Designing a minibinder against Schistosoma mansoni taurocyamine kinase

The binder covers a loop and the neighbouring helical surface on the N-terminal domain of taurocyamine kinase from Schistosoma mansoni. The loop offers backbone and polar side chains for hydrogen bonding, while the helices present tyrosines and aliphatic side chains beside an aspartate.

Target sequence: PLTYLAKLLEGASIEKCYTRKYLTPEIIKKYDGKRTTHGATLAHMIRNGAYNNRSICPRTGEAECYSTFIDYLDPLICDYHG

Starting binder sequence: SSPKFRRAQRALRRLKREAKKAKGVDKKEVQKAIDELQKQLDDVAKSGGKGSKRFYRFFMFQIDQVAAMLN

Computed backbone of the complex, before any changes:
């Protein structure tokens, strides 16, 4: 679940882990239980960033995830690109 | 195909080439990330309009993050 992944990320640097920086309590509450039309969740996107320090970023195999989770992803991407 | 889509395709092809050359990396994790990126491009090709400007910015962010795994 998202809360478990958020706890795993507490040790990550905000400068090195966009996944952590934008995974606020508000975002966790907003997207708890949300799924794409194919059943994907925000937890799926961030799981690798939570478990693998060499892969600290949200990733997905579904383009739809961007639209579904835009309130998390858009500010993250804007920060990255300036 | 659109110019943004072709640019994204070129970026992924370059990433695949760099991944082949990389040493000291978790090849399974890198290949998994590359497969995810390819599936996103396949989705955009099939869905006919889901390749918004913002989507491609997200795609390029992901490309950069996976490339960082190779260093």
């Amino acid at each position: 679940p998202l809360t478990y992944l958020a706890k795993l990320l507490e040790g990550a640097s905000i400068e090195k882990c966009y996944t952590r920086k934008y995974l606020t309590p508000e975002i966790i509450k907003k997207y708890d239980g949300k799924r794409t039309t194919h059943g994907a969740t925000l937890a799926h996107m961030i799981r690798n960033g939570a478990y693998n320090n060499r892969s600290i970023c949200p990733r997905t195999g579904e383009a739809e995830c961007y639209s579904t989770f835009i309130d998390y992803l858009d500010p993250l991407i804007c920060d990255y690109h300036g | 195909s659109s110019p943004k889509f072709r640019r994204a395709q070129r970026a992924l092809r370059r990433l695949k080439r760099e991944a082949k050359k990389a040493k000291g990396v978790d090849k399974k994790e890198v290949q998994k990330a590359i497969d995810e990126l390819q599936k996103q491009l396949d989705d955009v090709a099939k869905s006919g309009g889901k390749g918004s400007k913002r989507f491609y910015r997200f795609f390029m962010f992901q490309i950069d993050q996976v490339a960082a795994m190779l260093n």

The 71-residue binder meets this surface with its second and third helices. Every structure and every effect on binding described here is computed, not measured. Each round makes one or more replacements in the running best, which at first is the starting binder.

Round 1. Lys39Tyr, Arg54Met and Asp64Glu replace binder residues that touch target Gly61, Tyr66 and Tyr80, respectively, the last with a hydrogen bond. Predicted affinity falls sharply. No reliable pose emerges, so the loss cannot be traced to any one replacement.

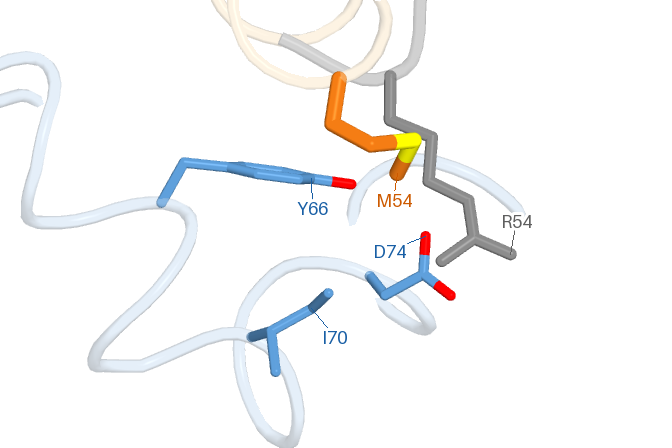
Arg54Met is shown with the old side chain in gray, the new one in orange, and target Tyr66, Ile70 and Asp74 in blue. Dashes in these pictures mark polar contacts in a single prediction; the text counts only contacts that most of the models share.

Round 2. The replacements are Lys32Leu, Asp64Val and Met69Ile. Binder Lys32 grazes target Asn48, Asp64 hydrogen-bonds to target Tyr80, and Met69 meets target Arg54 and Ser55. The variant underperforms in silico, and its placement is uncertain. Valine cannot keep the side-chain hydrogen bond, which may contribute.

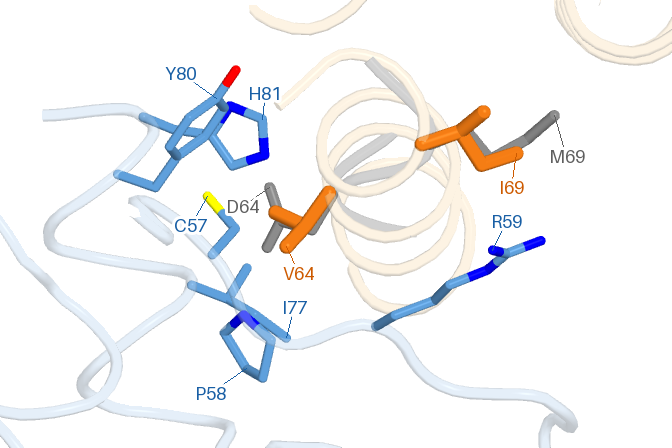
Asp64Val and Met69Ile appear near target Cys57, Arg59 and Tyr80, with the old binder overlaid on the new pose.

Round 3. Glu36Asn, Ser52Ala and Phe58Gln come together. Binder Glu36 forms a salt bridge with target Arg59, Ser52 has no steady partner, and Phe58 rests against target Thr60, Tyr66, Leu73 and Ile77. Predicted affinity is about unchanged. In a shifted pose, Asn36 hardly reaches the target, while Gln58 still meets target Tyr66 and Ile77. A new salt bridge from binder Arg57 to target Asp74 may offset those lost at target Arg59. The starting binder remains the running best.

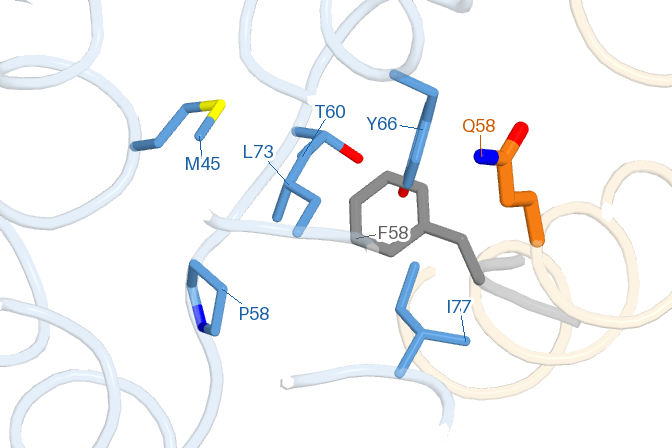
Phe58Gln is shown among target Thr60, Tyr66, Leu73 and Ile77.

Round 4. Glu36Asp shortens an acid paired with target Arg59, and Met69Leu alters the side chain lying against target Ser55. Predicted affinity probably falls. Asp36 keeps the salt bridge and Leu69 moves to target Ile56. Any cost may arise elsewhere, since binder Glu29 and Gln62 lose their polar links to the target loop.

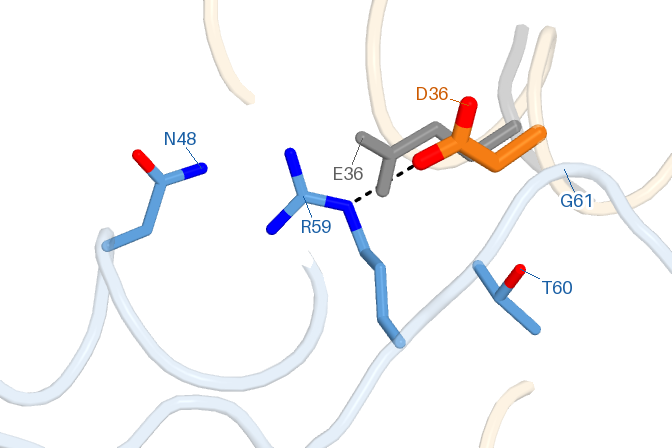
Glu36Asp is shown beside target Arg59, Thr60 and Gly61.

Round 5. Gln40Met in helix 2 and Gln62Glu in helix 3 replace two glutamines that hydrogen-bond to the backbone of target Thr60. The pair outperforms in silico and becomes the running best. The binder shifts, placing Met40 on target Ala63, while its Glu62 hydrogen-bonds to target Thr60. Binder Arg57 pairs with target Asp74 and Phe61 reaches target Ile77, although Glu36 loses its salt bridge. Closer engagement of the helical surface plausibly explains the gain.

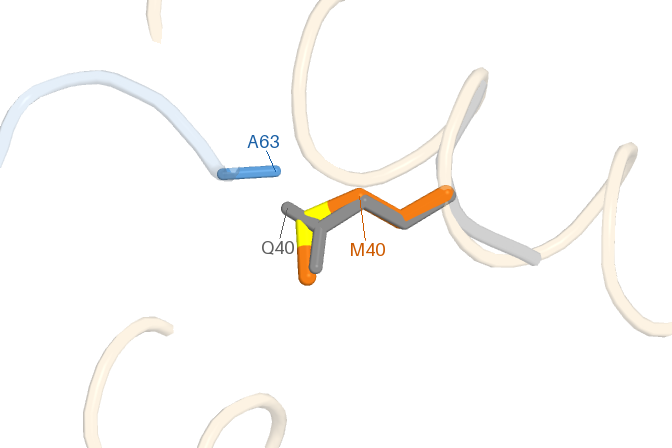
Gln40Met appears beside target Ala63, with the old binder overlaid on the new pose.

Round 6. Glu62Gln restores the amide at the binder position bonded to target Thr60, leaving Met40 in place. Predicted affinity falls steeply. Gln62 still hydrogen-bonds to that threonine, but the salt bridge from binder Arg57 to target Asp74 disappears. The two side chains are nearly equal in size, so the carboxylate itself seems to matter here, perhaps by holding the binder in a favorable orientation.

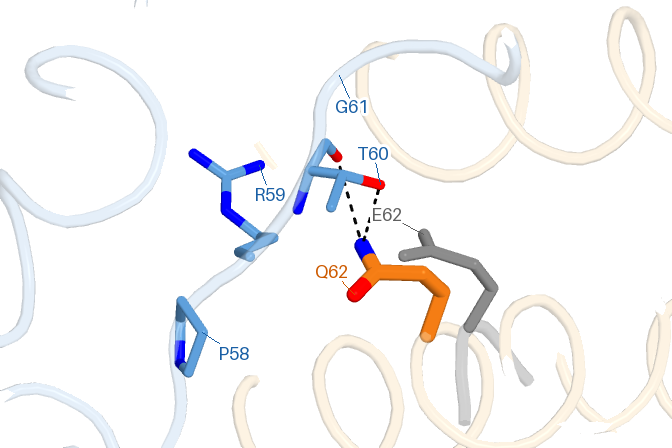
Glu62Gln is shown against target Pro58, Arg59, Thr60 and Gly61.

Round 7. Met40Val shortens the side chain on target Ala63, while Glu62Gln again neutralizes the acid at target Thr60. This variant underperforms in silico by a wide margin. The pose shifts, with Val40 touching target Gly61 through Ala63 and Tyr66, and Gln62 bonding to target Thr60 and Tyr66. Binder Arg57 loses its bonds to target Asp74 and His81, and the added loop contacts apparently cannot compensate.

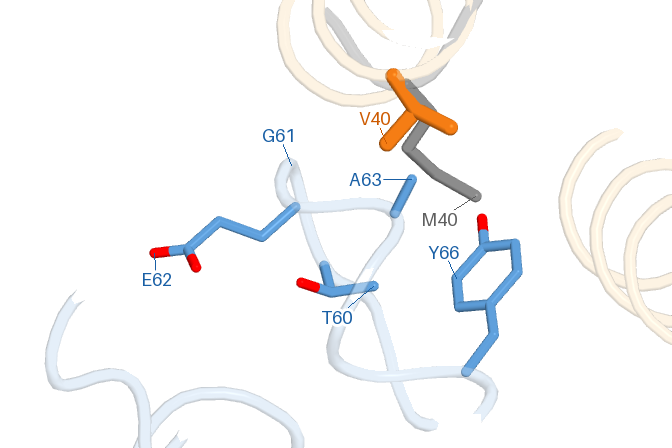
Met40Val appears near target Gly61, Glu62, Ala63 and Tyr66, with the old binder overlaid on the new pose.

Round 8. Met40Val, at the contact with target Ala63, now accompanies Phe61Leu. Binder Phe61 nestles among target Cys57, Pro58, Leu76, Ile77 and Tyr80. A large fall in predicted affinity follows, without a dependable pose. Leucine may underfill this hydrophobic site, though its effect is not separated from that of valine.

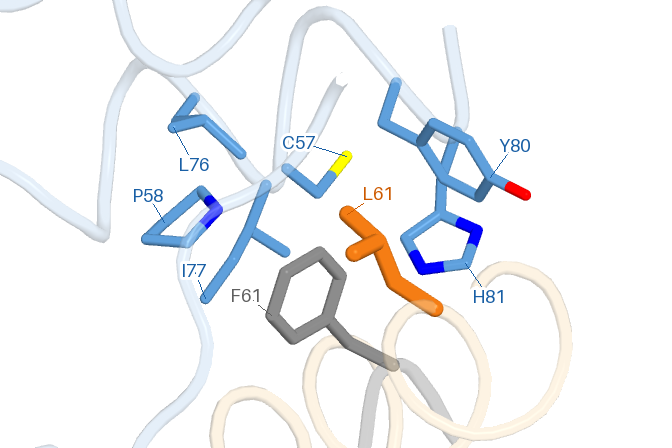
Phe61Leu is shown among target Cys57, Pro58, Leu76, Ile77 and Tyr80.

Round 9. Val44Ile, Met60Leu and Ile63Phe alter hydrophobic binder residues, of which only Met60 brushes the target, at His81. Predicted affinity holds level, and the set is not kept. Leu60 remains a glancing contact and the other two find no steady partner. New packing elsewhere, including binder Arg57 on target Cys78, brings no evident benefit.

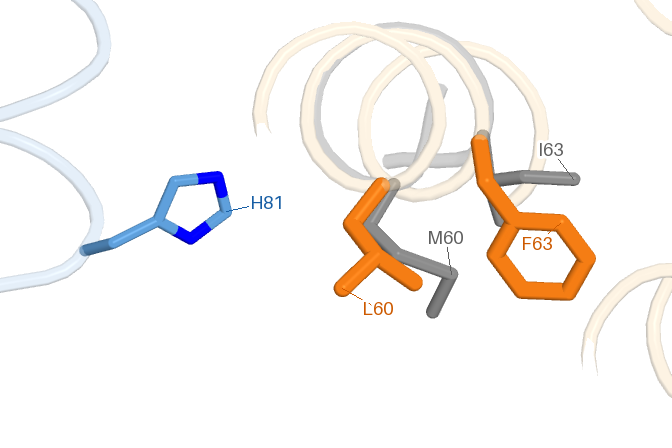
Met60Leu and Ile63Phe are shown with target His81.

Round 10. Val44Ile is tried alone, at a helix 2 position with no lasting target contact. The variant matches the running best in silico and is set aside. Isoleucine also stays off the interface, which probably explains why the extra carbon matters little.

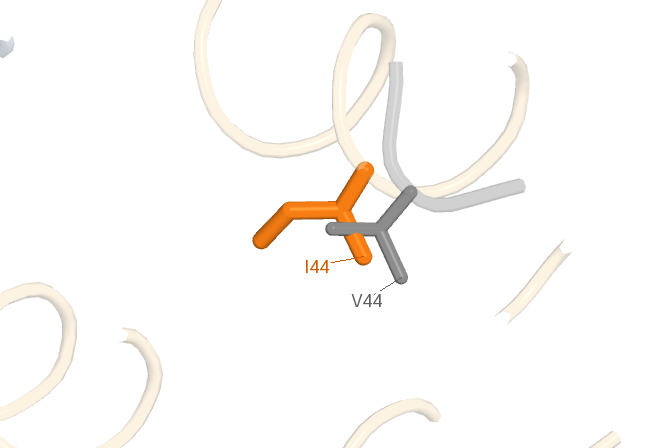
Val44Ile is shown with no target residue close enough to draw.

Round 11. Met60Leu and Ile63Phe return with Glu18Gln in helix 1. Among the old residues, only Met60 has even a light contact, with target His81. Predicted affinity rises, and all three replacements enter the running best. They add no contacts themselves, but binder Met40 gains target Tyr66, and binder Arg54 and Phe58 gain target Ile70. This suggests an indirect effect on how the helices sit. Comparison with round 9 hints at a role for Gln18, but it is never tested alone.

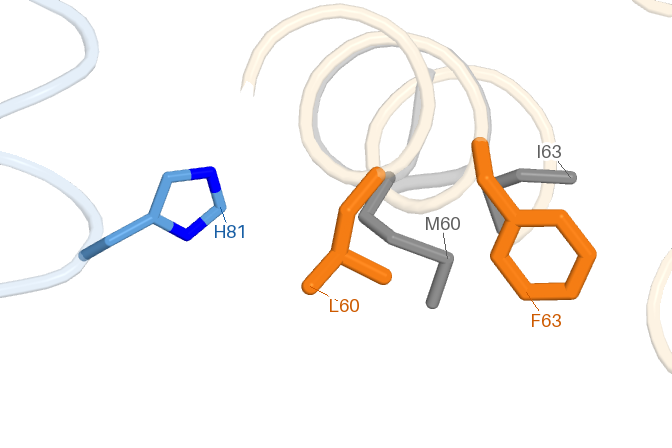
Target His81 is drawn alongside Met60Leu and Ile63Phe.

Round 12. Met40Trp puts a large aromatic group where methionine lies on target Ala63 and Tyr66. The design underperforms in silico. Tryptophan keeps both partners, but binder Glu36 loses its hold on target Glu62 and Ala63, and binder Arg57 loses its salt bridge. The rigid bulk may push these other contacts apart.

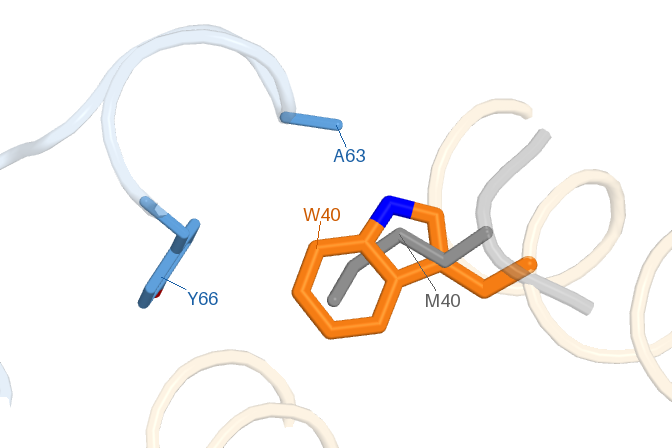
Met40Trp is shown beside target Ala63 and Tyr66.

Round 13. Phe55Lys changes a helix 3 residue that touches target Ala63 in the starting binder but now has no stable partner. Predicted affinity rises, making this the running best. Lys55 has no steady contact either, so the contacts do not explain the gain.

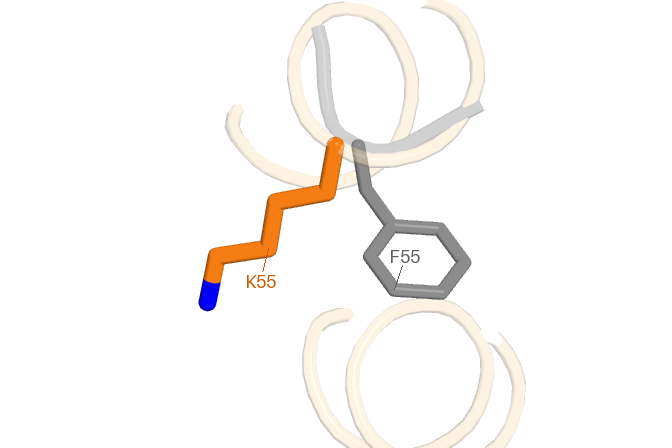
Phe55Lys is shown with no target residue within drawing distance.

Round 14. Asp42Asn removes a helix 2 charge that makes no consistent target contact. Little changes in predicted affinity, and the replacement is dropped. Asn42 likewise stays clear of the target, suggesting that this charge is unimportant to the interface.

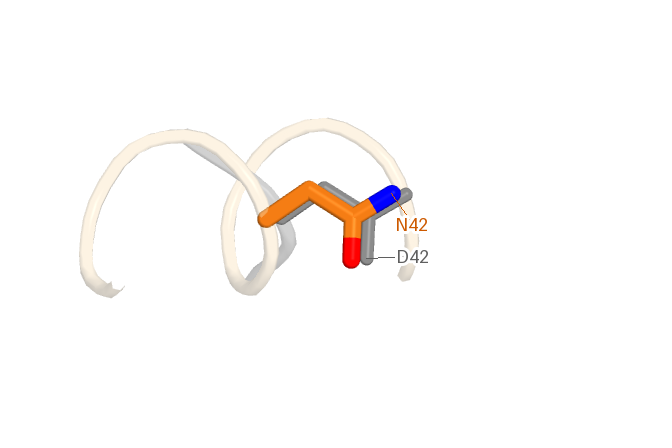
Asp42Asn appears without target residues, as none lies near enough.

Round 15. Glu36Asn alters a binder residue that now leans on target Glu62 and hydrogen-bonds to the backbone of target Ala63. The variant performs about equally in silico and is not carried forward. Asn36 keeps the packing and bonds to the backbone of target Gly61 instead, so a neutral polar group appears sufficient.

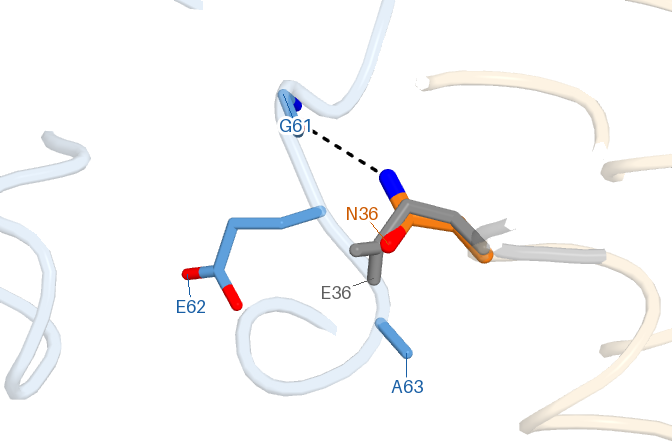
Glu36Asn is shown next to target Gly61, Glu62 and Ala63.

Round 16. Phe58Leu and Phe61Glu replace two rings on helix 3. The first covers target Tyr66, Ile70, Asp74 and Ile77, and the second lies between target Cys57 and Pro58 and the helical surface. Predicted affinity falls heavily, and no trustworthy pose remains. Burying a carboxylate among nonpolar groups is a likely penalty, though Leu58 may share responsibility.

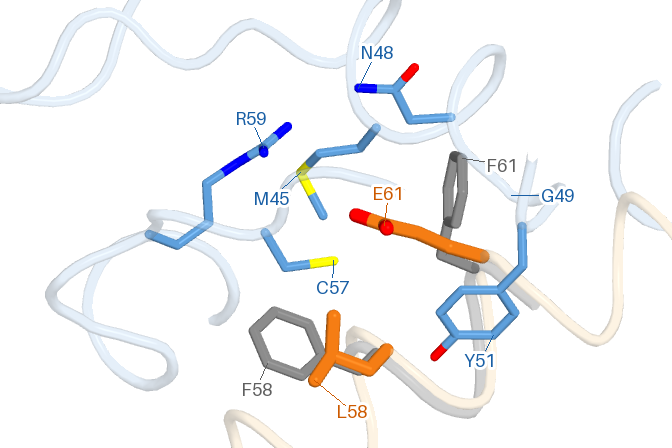
Phe61Glu and Phe58Leu appear near target Met45, Tyr51, Cys57 and Arg59, with the old binder overlaid on the new pose.

Round 17. Glu36Ile, Phe61Tyr and Asp64Met change the binder's hydrogen-bond partners for target Ala63 and Tyr80, along with the ring against target Leu76 and Ile77. The combination greatly underperforms in silico, leaving the pose unresolved. Losing two polar side chains and adding a hydroxyl to a hydrophobic site could each contribute.

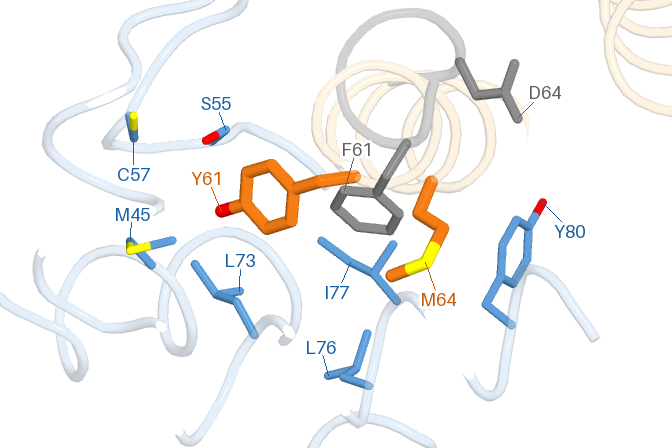
Phe61Tyr and Asp64Met are shown with target Cys57, Leu76, Ile77 and Tyr80.

The best design overall comes from round 13. It carries Glu18Gln, Gln40Met, Phe55Lys, Met60Leu, Gln62Glu and Ile63Phe, and its predicted affinity is far above that of the starting binder.

Final binder sequence: SSPKFRRAQRALRRLKRQAKKAKGVDKKEVQKAIDELQKMLDDVAKSGGKGSKRKYRFFLFEFDQVAAMLN

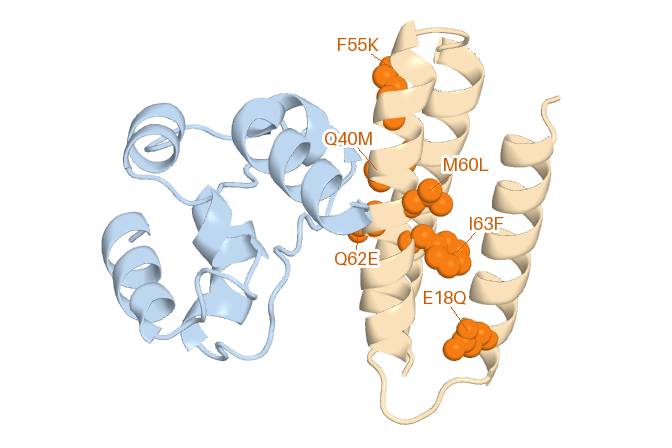
The final complex shows the target in pale blue and the binder in pale orange, with side chains that differ from the start as orange spheres.

Against this target, the predictions favor a hydrophobic center on binder helix 3. Phe61 spans target Cys57, Pro58, Tyr66, Leu76, Ile77 and Tyr80, and every variant replacing it fares far worse, although each carries other replacements too. Binder Phe58 extends the packing to target Ile70 but seems less strictly required, since one combination tolerates glutamine there.

Around that center, the clearest predicted preference is for glutamate over glutamine at binder position 62, bonding to target Thr60 and Tyr66. Binder Arg54 and Arg57 supply positive charge for target Asp74, and binder Asp64 hydrogen-bonds to target Tyr80. On helix 2, the models favor flexible methionine at position 40 and accept glutamate or asparagine at 36. Away from the main contacts, they favor Lys55 and the combination of Gln18, Leu60 and Phe63. They argue against tryptophan at 40, neutralizing the binder's Glu62, and combinations that give up Phe61 or Asp64.